A nanobody against malate dehydrogenase

An arginine flanked by two leucines stood out on the target, malate dehydrogenase. It lay in a loop near the end of the chain, a positive charge in an otherwise largely hydrophobic site that also took in a leucine-rich helix and nearby strands. The binder was a nanobody, numbered here sequentially along its chain, as is the target. All structures were predicted, and every effect on binding was judged from a model's assessment of the interface rather than measured.

Target sequence: MKVAVLGAAGGIGQALALLLKTQLPSGSELSLYDIAPVTPGVAVDLSHIPTAVKIKGFSGEDATPALEGADVVLISAGVARKPGMDRSDLFNVNAGIVKNLVQQVAKTCPKACIGISLTRLTPQLRLLLKC

Starting nanobody: EVQLQASGGGLVQAGGSLRLSCAASGSGFMMLSDAWYRQSPGKERELVAKSLLGRTSYADSVKGRFTISNDAAKNTVDLQMNSLKPEDTAVYYCNAHVIGDDDDNNGLQEVWGQGTQVTVSS

The two are predicted to dock like this:
Amino acid sequence: MKVAVLGAAGGIGQALALLLKTQLPSGSELSLYDIAPVTPGVAVDLSHIPTAVKIKGFSGEDATPALEGADVVLISAGVARKPGMDRSDLFNVNAGIVKNLVQQVAKTCPKACIGISLTRLTPQLRLLLKC
Amino acid sequence: EVQLQASGGGLVQAGGSLRLSCAASGSGFMMLSDAWYRQSPGKERELVAKSLLGRTSYADSVKGRFTISNDAAKNTVDLQMNSLKPEDTAVYYCNAHVIGDDDDNNGLQEVWGQGTQVTVSS
Repeated sequence: MKVAVLGAAGGIGQALALLLKTQLPSGSELSLYDIAPVTPGVAVDLSHIPTAVKIKGFSGEDATPALEGADVVLISAGVARKPGMDRSDLFNVNAGIVKNLVQQVAKTCPKACIGISLTRLTPQLRLLLKC
Repeated sequence: EVQLQASGGGLVQAGGSLRLSCAASGSGFMMLSDAWYRQSPGKERELVAKSLLGRTSYADSVKGRFTISNDAAKNTVDLQMNSLKPEDTAVYYCNAHVIGDDDDNNGLQEVWGQGTQVTVSS
């Protein structure tokens, strides 16, 4: 199966990528995407873990290369709180980022299951996928 | 912090069934994977069943007899064990990987429950 992690350079995204690199079935593909230019480096670091999971990193403003052929897309939303930003400002910025990424997913891989890793958006302790 | 509590073990006759539950408690964390392991006396702990991203996998010795599932209403991960055999006798442990759901606390953690004894008599 192919899994794409959007926001993979963030702390949550890197933890997700580590979990998936170690636990996805053999022959799975893992794509890491973030606007941050370090994102290919995150993929290289994880590629040293000796599992039969193929991993690639992508950066820039276009998530399309990371999304092509994905069966599952996990969105790791979150920007660091900036000085002077209150809770509603942080939510609005993050909602805008997630909306943009969901739109790219809908365009590129409309049949993929989508999971969103956001703070306190679910009352359940488990990540839920919407297919 | 997240804590796991396994329950539902007991004594059962061969051919019988048991349902184990692993209840998660705590806040500020999201659970990403769930697993059940078991350990028989004199053996190493072995993976029995795993769930990740809606996909399940099982040890060959339990395929077709055991089913891992979650219960969103109870916030548990369960192991339904059917057609039990004496060789299924073990302490069963639940395991999960969790991530903090806050930008300040987002490390990946592995958490273990305390185990529940399953004894299958012939």

1. The first variant carried K50N in CDR2, where the binder's Lys50 had donated a hydrogen bond to the backbone of target Gln23. It came out far behind the starting design in the prediction. The model could not place the variant on the target with confidence. Asparagine can also donate hydrogen bonds, but it is shorter and uncharged, so the loss of lysine's reach or charge may have been responsible.

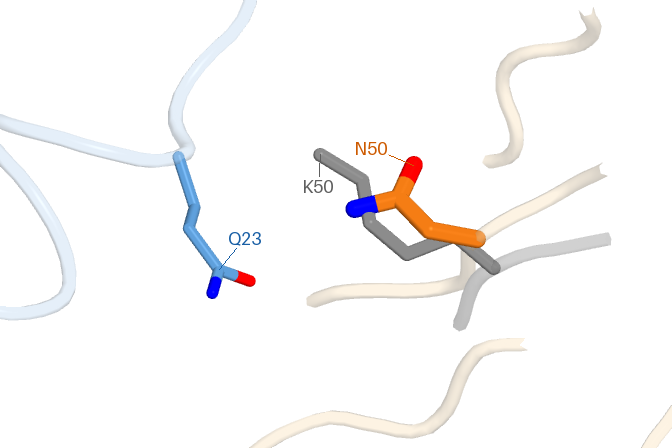
K50N beside target Gln23, with the old side chain in gray, the new one in orange and the target in blue. Throughout, dashed lines are the polar contacts of just the one model drawn; the discussion ignores those that don't recur across predictions.

2. G26D and L32F in CDR1 were combined with G54R in CDR2. Leu32 had rested against target Leu16 and Leu19, while Gly26 and Gly54 had only grazed target Leu125 and Leu129, respectively. This variant scored below the starting design. Phe32 kept the leucine's partners and added Leu74 and Leu127, Asp26 found no lasting partner, and Arg54 brushed Leu129 and Cys131. The pose shifted: binder Ser33 gained a hydrogen bond to Gln23, but Met31 lost its backbone bond to Leu125 and its packing against Leu125 and Arg126. The larger ring may have pushed CDR1 out of place, though either glycine substitution could have contributed.

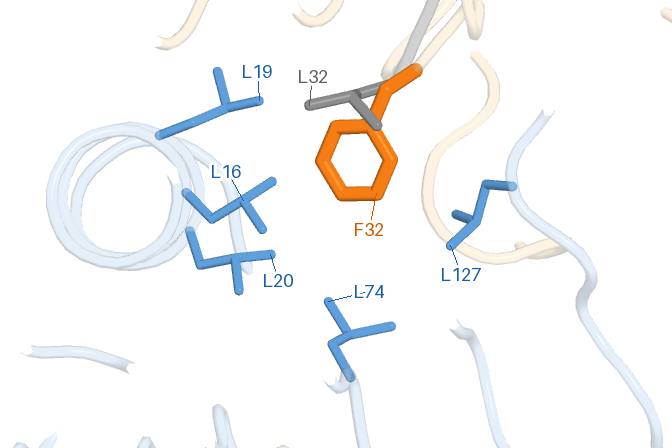
L32F among target Leu16, Leu19, Leu20, Leu74 and Leu127.

3. L32I, K50W and H97I changed a residue in each CDR, all facing the target helix. Leu32 had touched Leu16 and Leu19, Lys50 had bonded to the Gln23 backbone, and His97 had lain against Leu19 while hydrogen bonding to Gln23. Computed binding went down sharply, and no reliable arrangement of the complex emerged. Replacing both polar partners of Gln23 with hydrophobic residues was a plausible cause, but the three effects could not be separated.

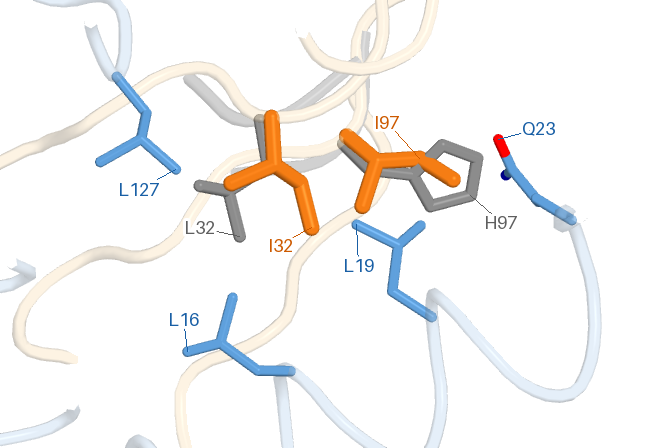
L32I and H97I, with the variant laid onto the earlier design's pose, near target Leu16, Leu19, Gln23 and Leu127.

4. D34L replaced the CDR1 aspartate that had formed a salt bridge with target Arg126. By the model, this variant was less likely to bind than the starting design, which remained the running best. Its position on the target was uncertain. Leucine is branched much like aspartate but has no charge, suggesting that the carboxylate had mattered more than the shape.

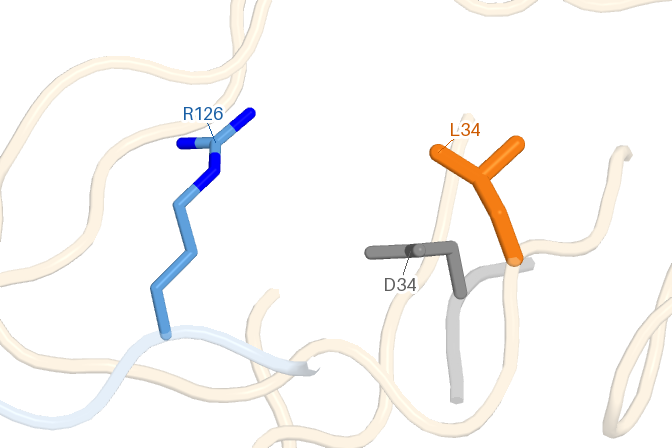
D34L beside target Arg126.

5. M31I altered a CDR1 residue whose backbone had hydrogen bonded to the backbones of target Leu125 and Leu127, and which had also nestled against Leu125 and Arg126. The variant came out ahead in the prediction and became the running best. Ile31 preserved both backbone bonds and the contact with Arg126, although the packing against Leu125 was gone. Isoleucine branches close to the main chain and favors an extended conformation, so it may have steadied this strand-like pairing better than flexible methionine did.

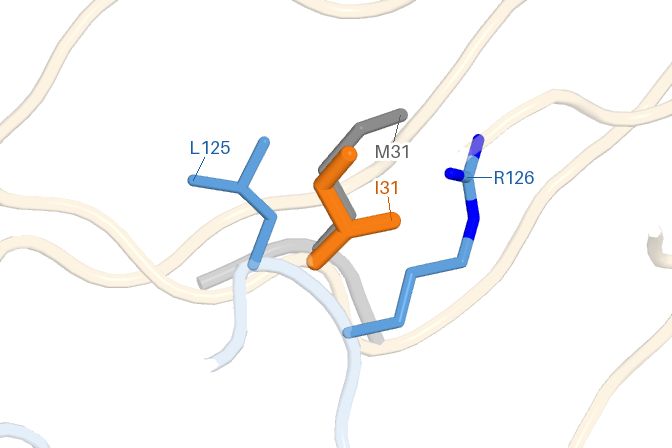
M31I next to target Leu125 and Arg126.

6. On the Ile31 background, D34W put tryptophan in place of the aspartate paired with target Arg126. It scored far below the running best. Trp34 made no consistent contact with the target, and Ile31 lost both its backbone bonds and its contact with Arg126, while binder Asp101 picked up Leu125. An aromatic ring can stack against arginine, but this one did not. Losing the charge probably hurt, as with leucine, and the added bulk may have disturbed the neighboring backbone pairing.

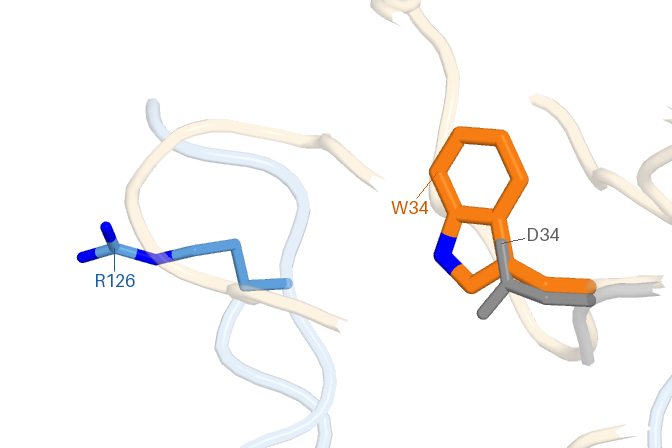
D34W beside target Arg126.

7. I99V removed a methyl group from a CDR3 residue that had sat against Ile12, Ala15 and Leu16 of the target helix. Computed binding went up, and the substitution was carried forward with M31I. Val99 kept Ile12 and Ala15 but no longer reached Leu16, and binder Leu52 gained a contact with Leu19. The smaller side chain may have let the nanobody settle more comfortably along the helix, although the contacts alone did not establish this.

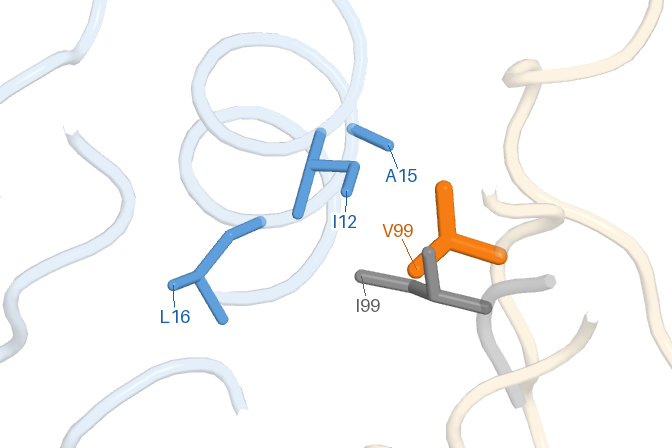
I99V against target Ile12, Ala15 and Leu16.

8. D103E, N106S and G107P were made together in CDR3. In the running best, Asp103 had formed a salt bridge with target Arg120, Asn106 had touched Gly11, and Gly107 had been marginally in contact with Ala15. The model rated this variant more likely to bind, and all three substitutions were kept. Glu103 gave up the salt bridge, but both it and Ser106 hydrogen bonded to the backbone of Gly11 and Ile12. Both also lay against Ile12, and Ser106 against Gly11, while Pro107 had no regular partner. Elsewhere, binder Phe29 met Leu125 and His97 regained its bond to Gln23, whereas Leu32 lost a contact with Leu127 and Leu52 lost Leu19. The first turn of a helix exposes backbone NH groups, which a carboxylate and a hydroxyl are well suited to accept bonds from. That capping, perhaps with stiffening from proline, could explain the gain, but no substitution was tested alone.

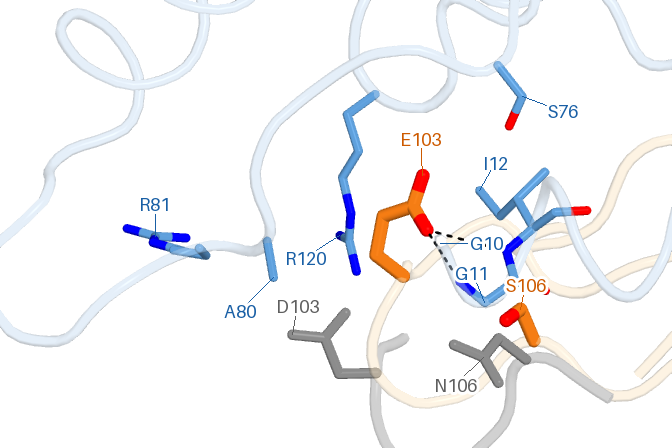
D103E and N106S near target Gly10, Gly11, Ile12, Ser76, Ala80, Arg81 and Arg120.

9. D34E lengthened the acidic partner of target Arg126 by one methylene. The variant came out about level with the running best in the prediction and was not adopted. Glu34 maintained the salt bridge, and binder Met30, Ile31 and Leu32 added contacts with Gln124, Leu125 and Leu127, respectively, to no evident benefit. Set beside the leucine and tryptophan variants, this suggested that the position needed a negative charge but allowed some latitude in length.

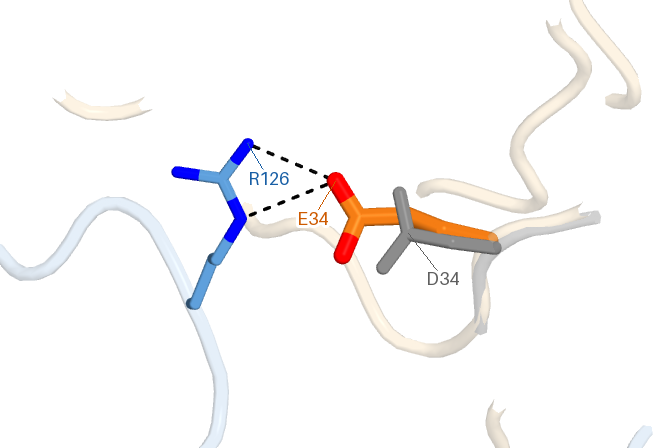
D34E beside target Arg126.

10. L52Y changed a CDR2 leucine that had fitted against target Leu20, Gln23 and Leu24. Computed binding fell steeply. Tyr52 touched Leu19, Leu20 and Gln23 but not Leu24. Binder Leu108 gained Ala15, while Met30 lost Leu127 and Leu53 lost Val3. The long, rigid ring probably fitted this spot poorly and drew neighboring hydrophobic residues away from their partners.

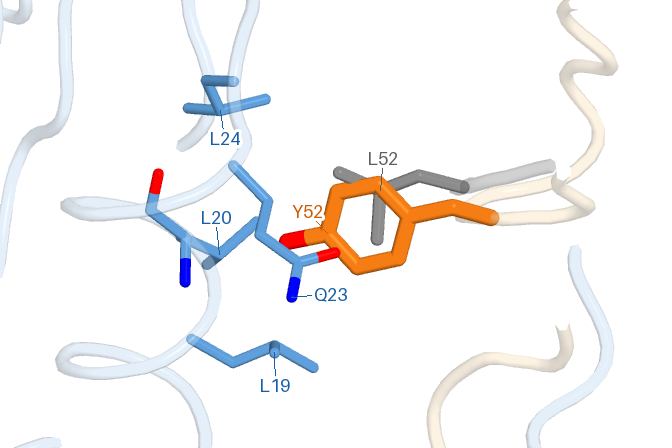
L52Y among target Leu19, Leu20, Gln23 and Leu24.

11. L52D placed aspartate at the same position, where leucine had contacted target Leu20, Gln23 and Leu24. The variant finished far behind the running best in the prediction. The nanobody adopted a different pose, with Asp52 lying against target Lys130 and forming a salt bridge to it. Burying a carboxylate among leucines is costly, which probably made the original arrangement unfavorable. Together with the tyrosine result, this pointed to a need for both nonpolar character and moderate size.

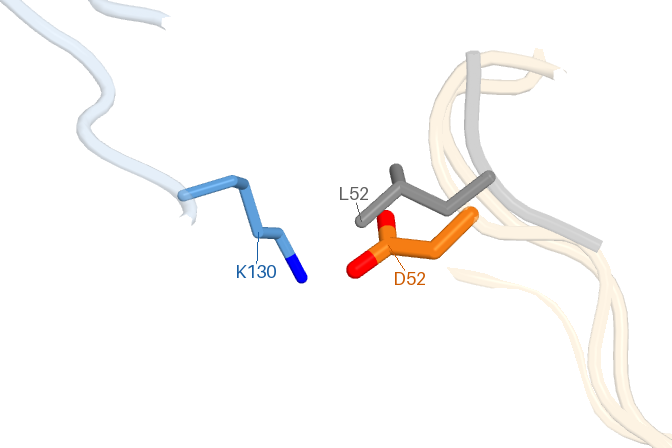
L52D near target Lys130, with the old binder laid onto the new pose.

12. R55A shortened a CDR2 arginine that had leaned on target Met1. It scored below the running best. Ala55 had no persistent contact with the target, and a new hydrogen bond from binder Ser33 to Gln23 did not make up the difference. The long arginine side chain had probably supplied packing surface that a methyl group could not.

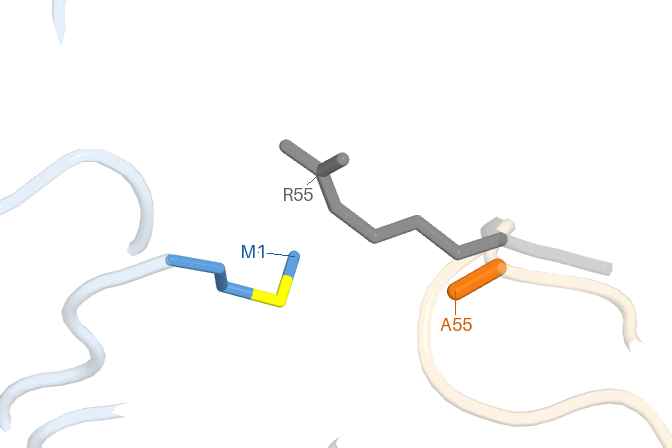
R55A beside target Met1.

13. D34E was combined with S57D in CDR2 and V98T in CDR3. Asp34 had paired with target Arg126, whereas neither Ser57 nor Val98 had consistently touched the target. Computed binding was essentially unchanged, and the running best stood. Glu34 formed the salt bridge and also lay along Arg126, while Asp57 and Thr98 stayed out of the interface. Binder Ser33 and framework Asn70 gained hydrogen bonds to Gln23 and Arg126, respectively, and Arg55 moved from Met1 to Pro25. The result resembled D34E alone, suggesting little net effect from the other two substitutions.

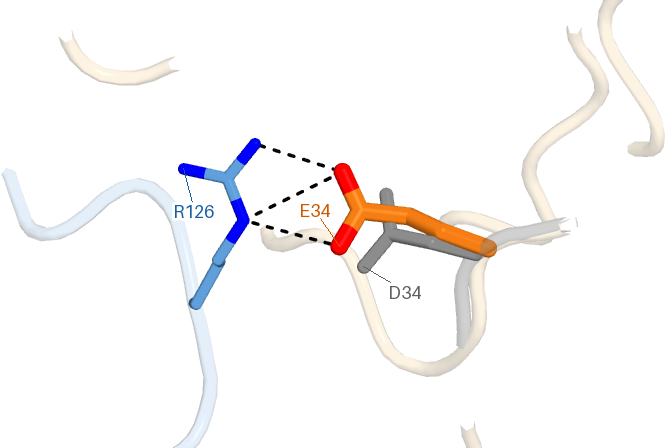
D34E, as modelled in this combination, beside target Arg126.

14. I31K and D34I in CDR1 were joined by D101M in CDR3. Ile31 had bonded to the backbone of target Leu125 and touched Arg126, Asp34 had made the salt bridge, and Asp101 had rested on Thr119. By the model, the variant was much less likely to bind, and it had no dependable placement on the target. Removing the acid while adding a positive charge near Arg126 may have turned attraction into repulsion. The contribution of Met101 could not be isolated.

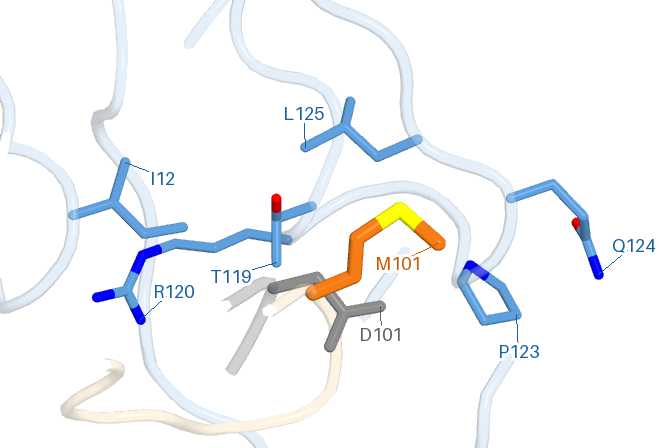
D101M near target Ile12, Thr119, Arg120, Pro123, Gln124 and Leu125.

15. R55Q exchanged the arginine lying against target Met1 for glutamine. It scored about the same as the running best and was not carried forward. Gln55 retained the Met1 contact that alanine had lost, so length seemed to matter more here than positive charge.

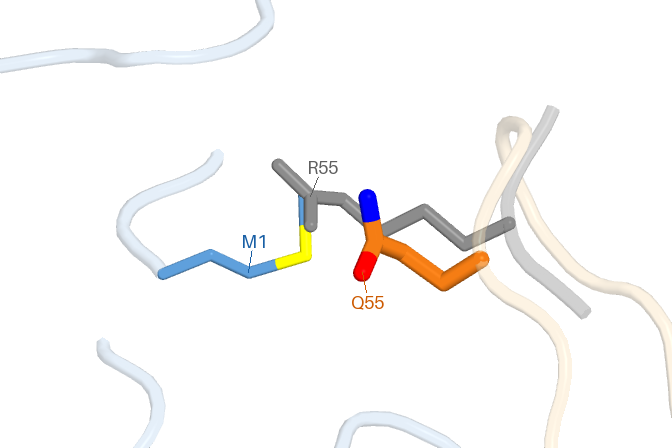
R55Q beside target Met1.

The best design overall was variant 8, carrying M31I, I99V, D103E, N106S and G107P. It came out far ahead of the starting nanobody in the prediction, although the model was only moderately confident in its interface.

Final nanobody: EVQLQASGGGLVQAGGSLRLSCAASGSGFMILSDAWYRQSPGKERELVAKSLLGRTSYADSVKGRFTISNDAAKNTVDLQMNSLKPEDTAVYYCNAHVVGDDEDNSPLQEVWGQGTQVTVSS

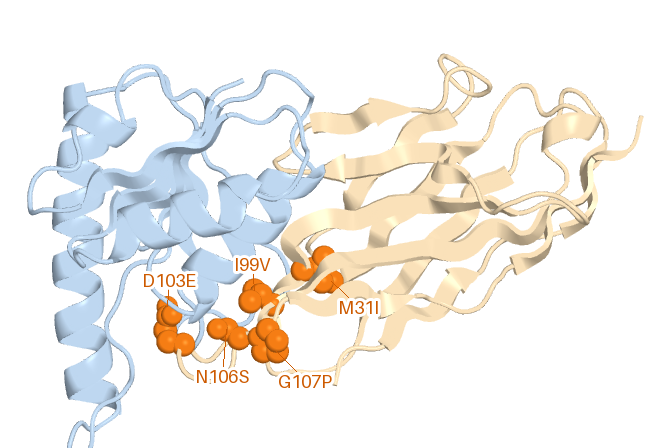
The final complex, with the target in pale blue, the binder in pale orange and the side chains that differ from the start as orange spheres.

At the target's Arg126 loop, the predictions favored an acid at binder position 34, either aspartate or glutamate, and isoleucine over methionine at position 31, whose backbone paired with Leu125. Along the target helix, they favored modest aliphatic side chains, namely leucine at 52 and valine at 99. Leu32, Leu53 and Leu108 completed the hydrophobic surface, though none was varied alone. Polar groups suited the helix ends: Lys50 and His97 at Gln23, and Glu103 and Ser106, favored as a set with Pro107, at the backbone of Gly11 and Ile12. Position 55 did best with a side chain long enough to reach Met1, charged or not. The predictions argued against hydrophobic replacements at 34, asparagine at 50, tyrosine or aspartate at 52, and alanine at 55.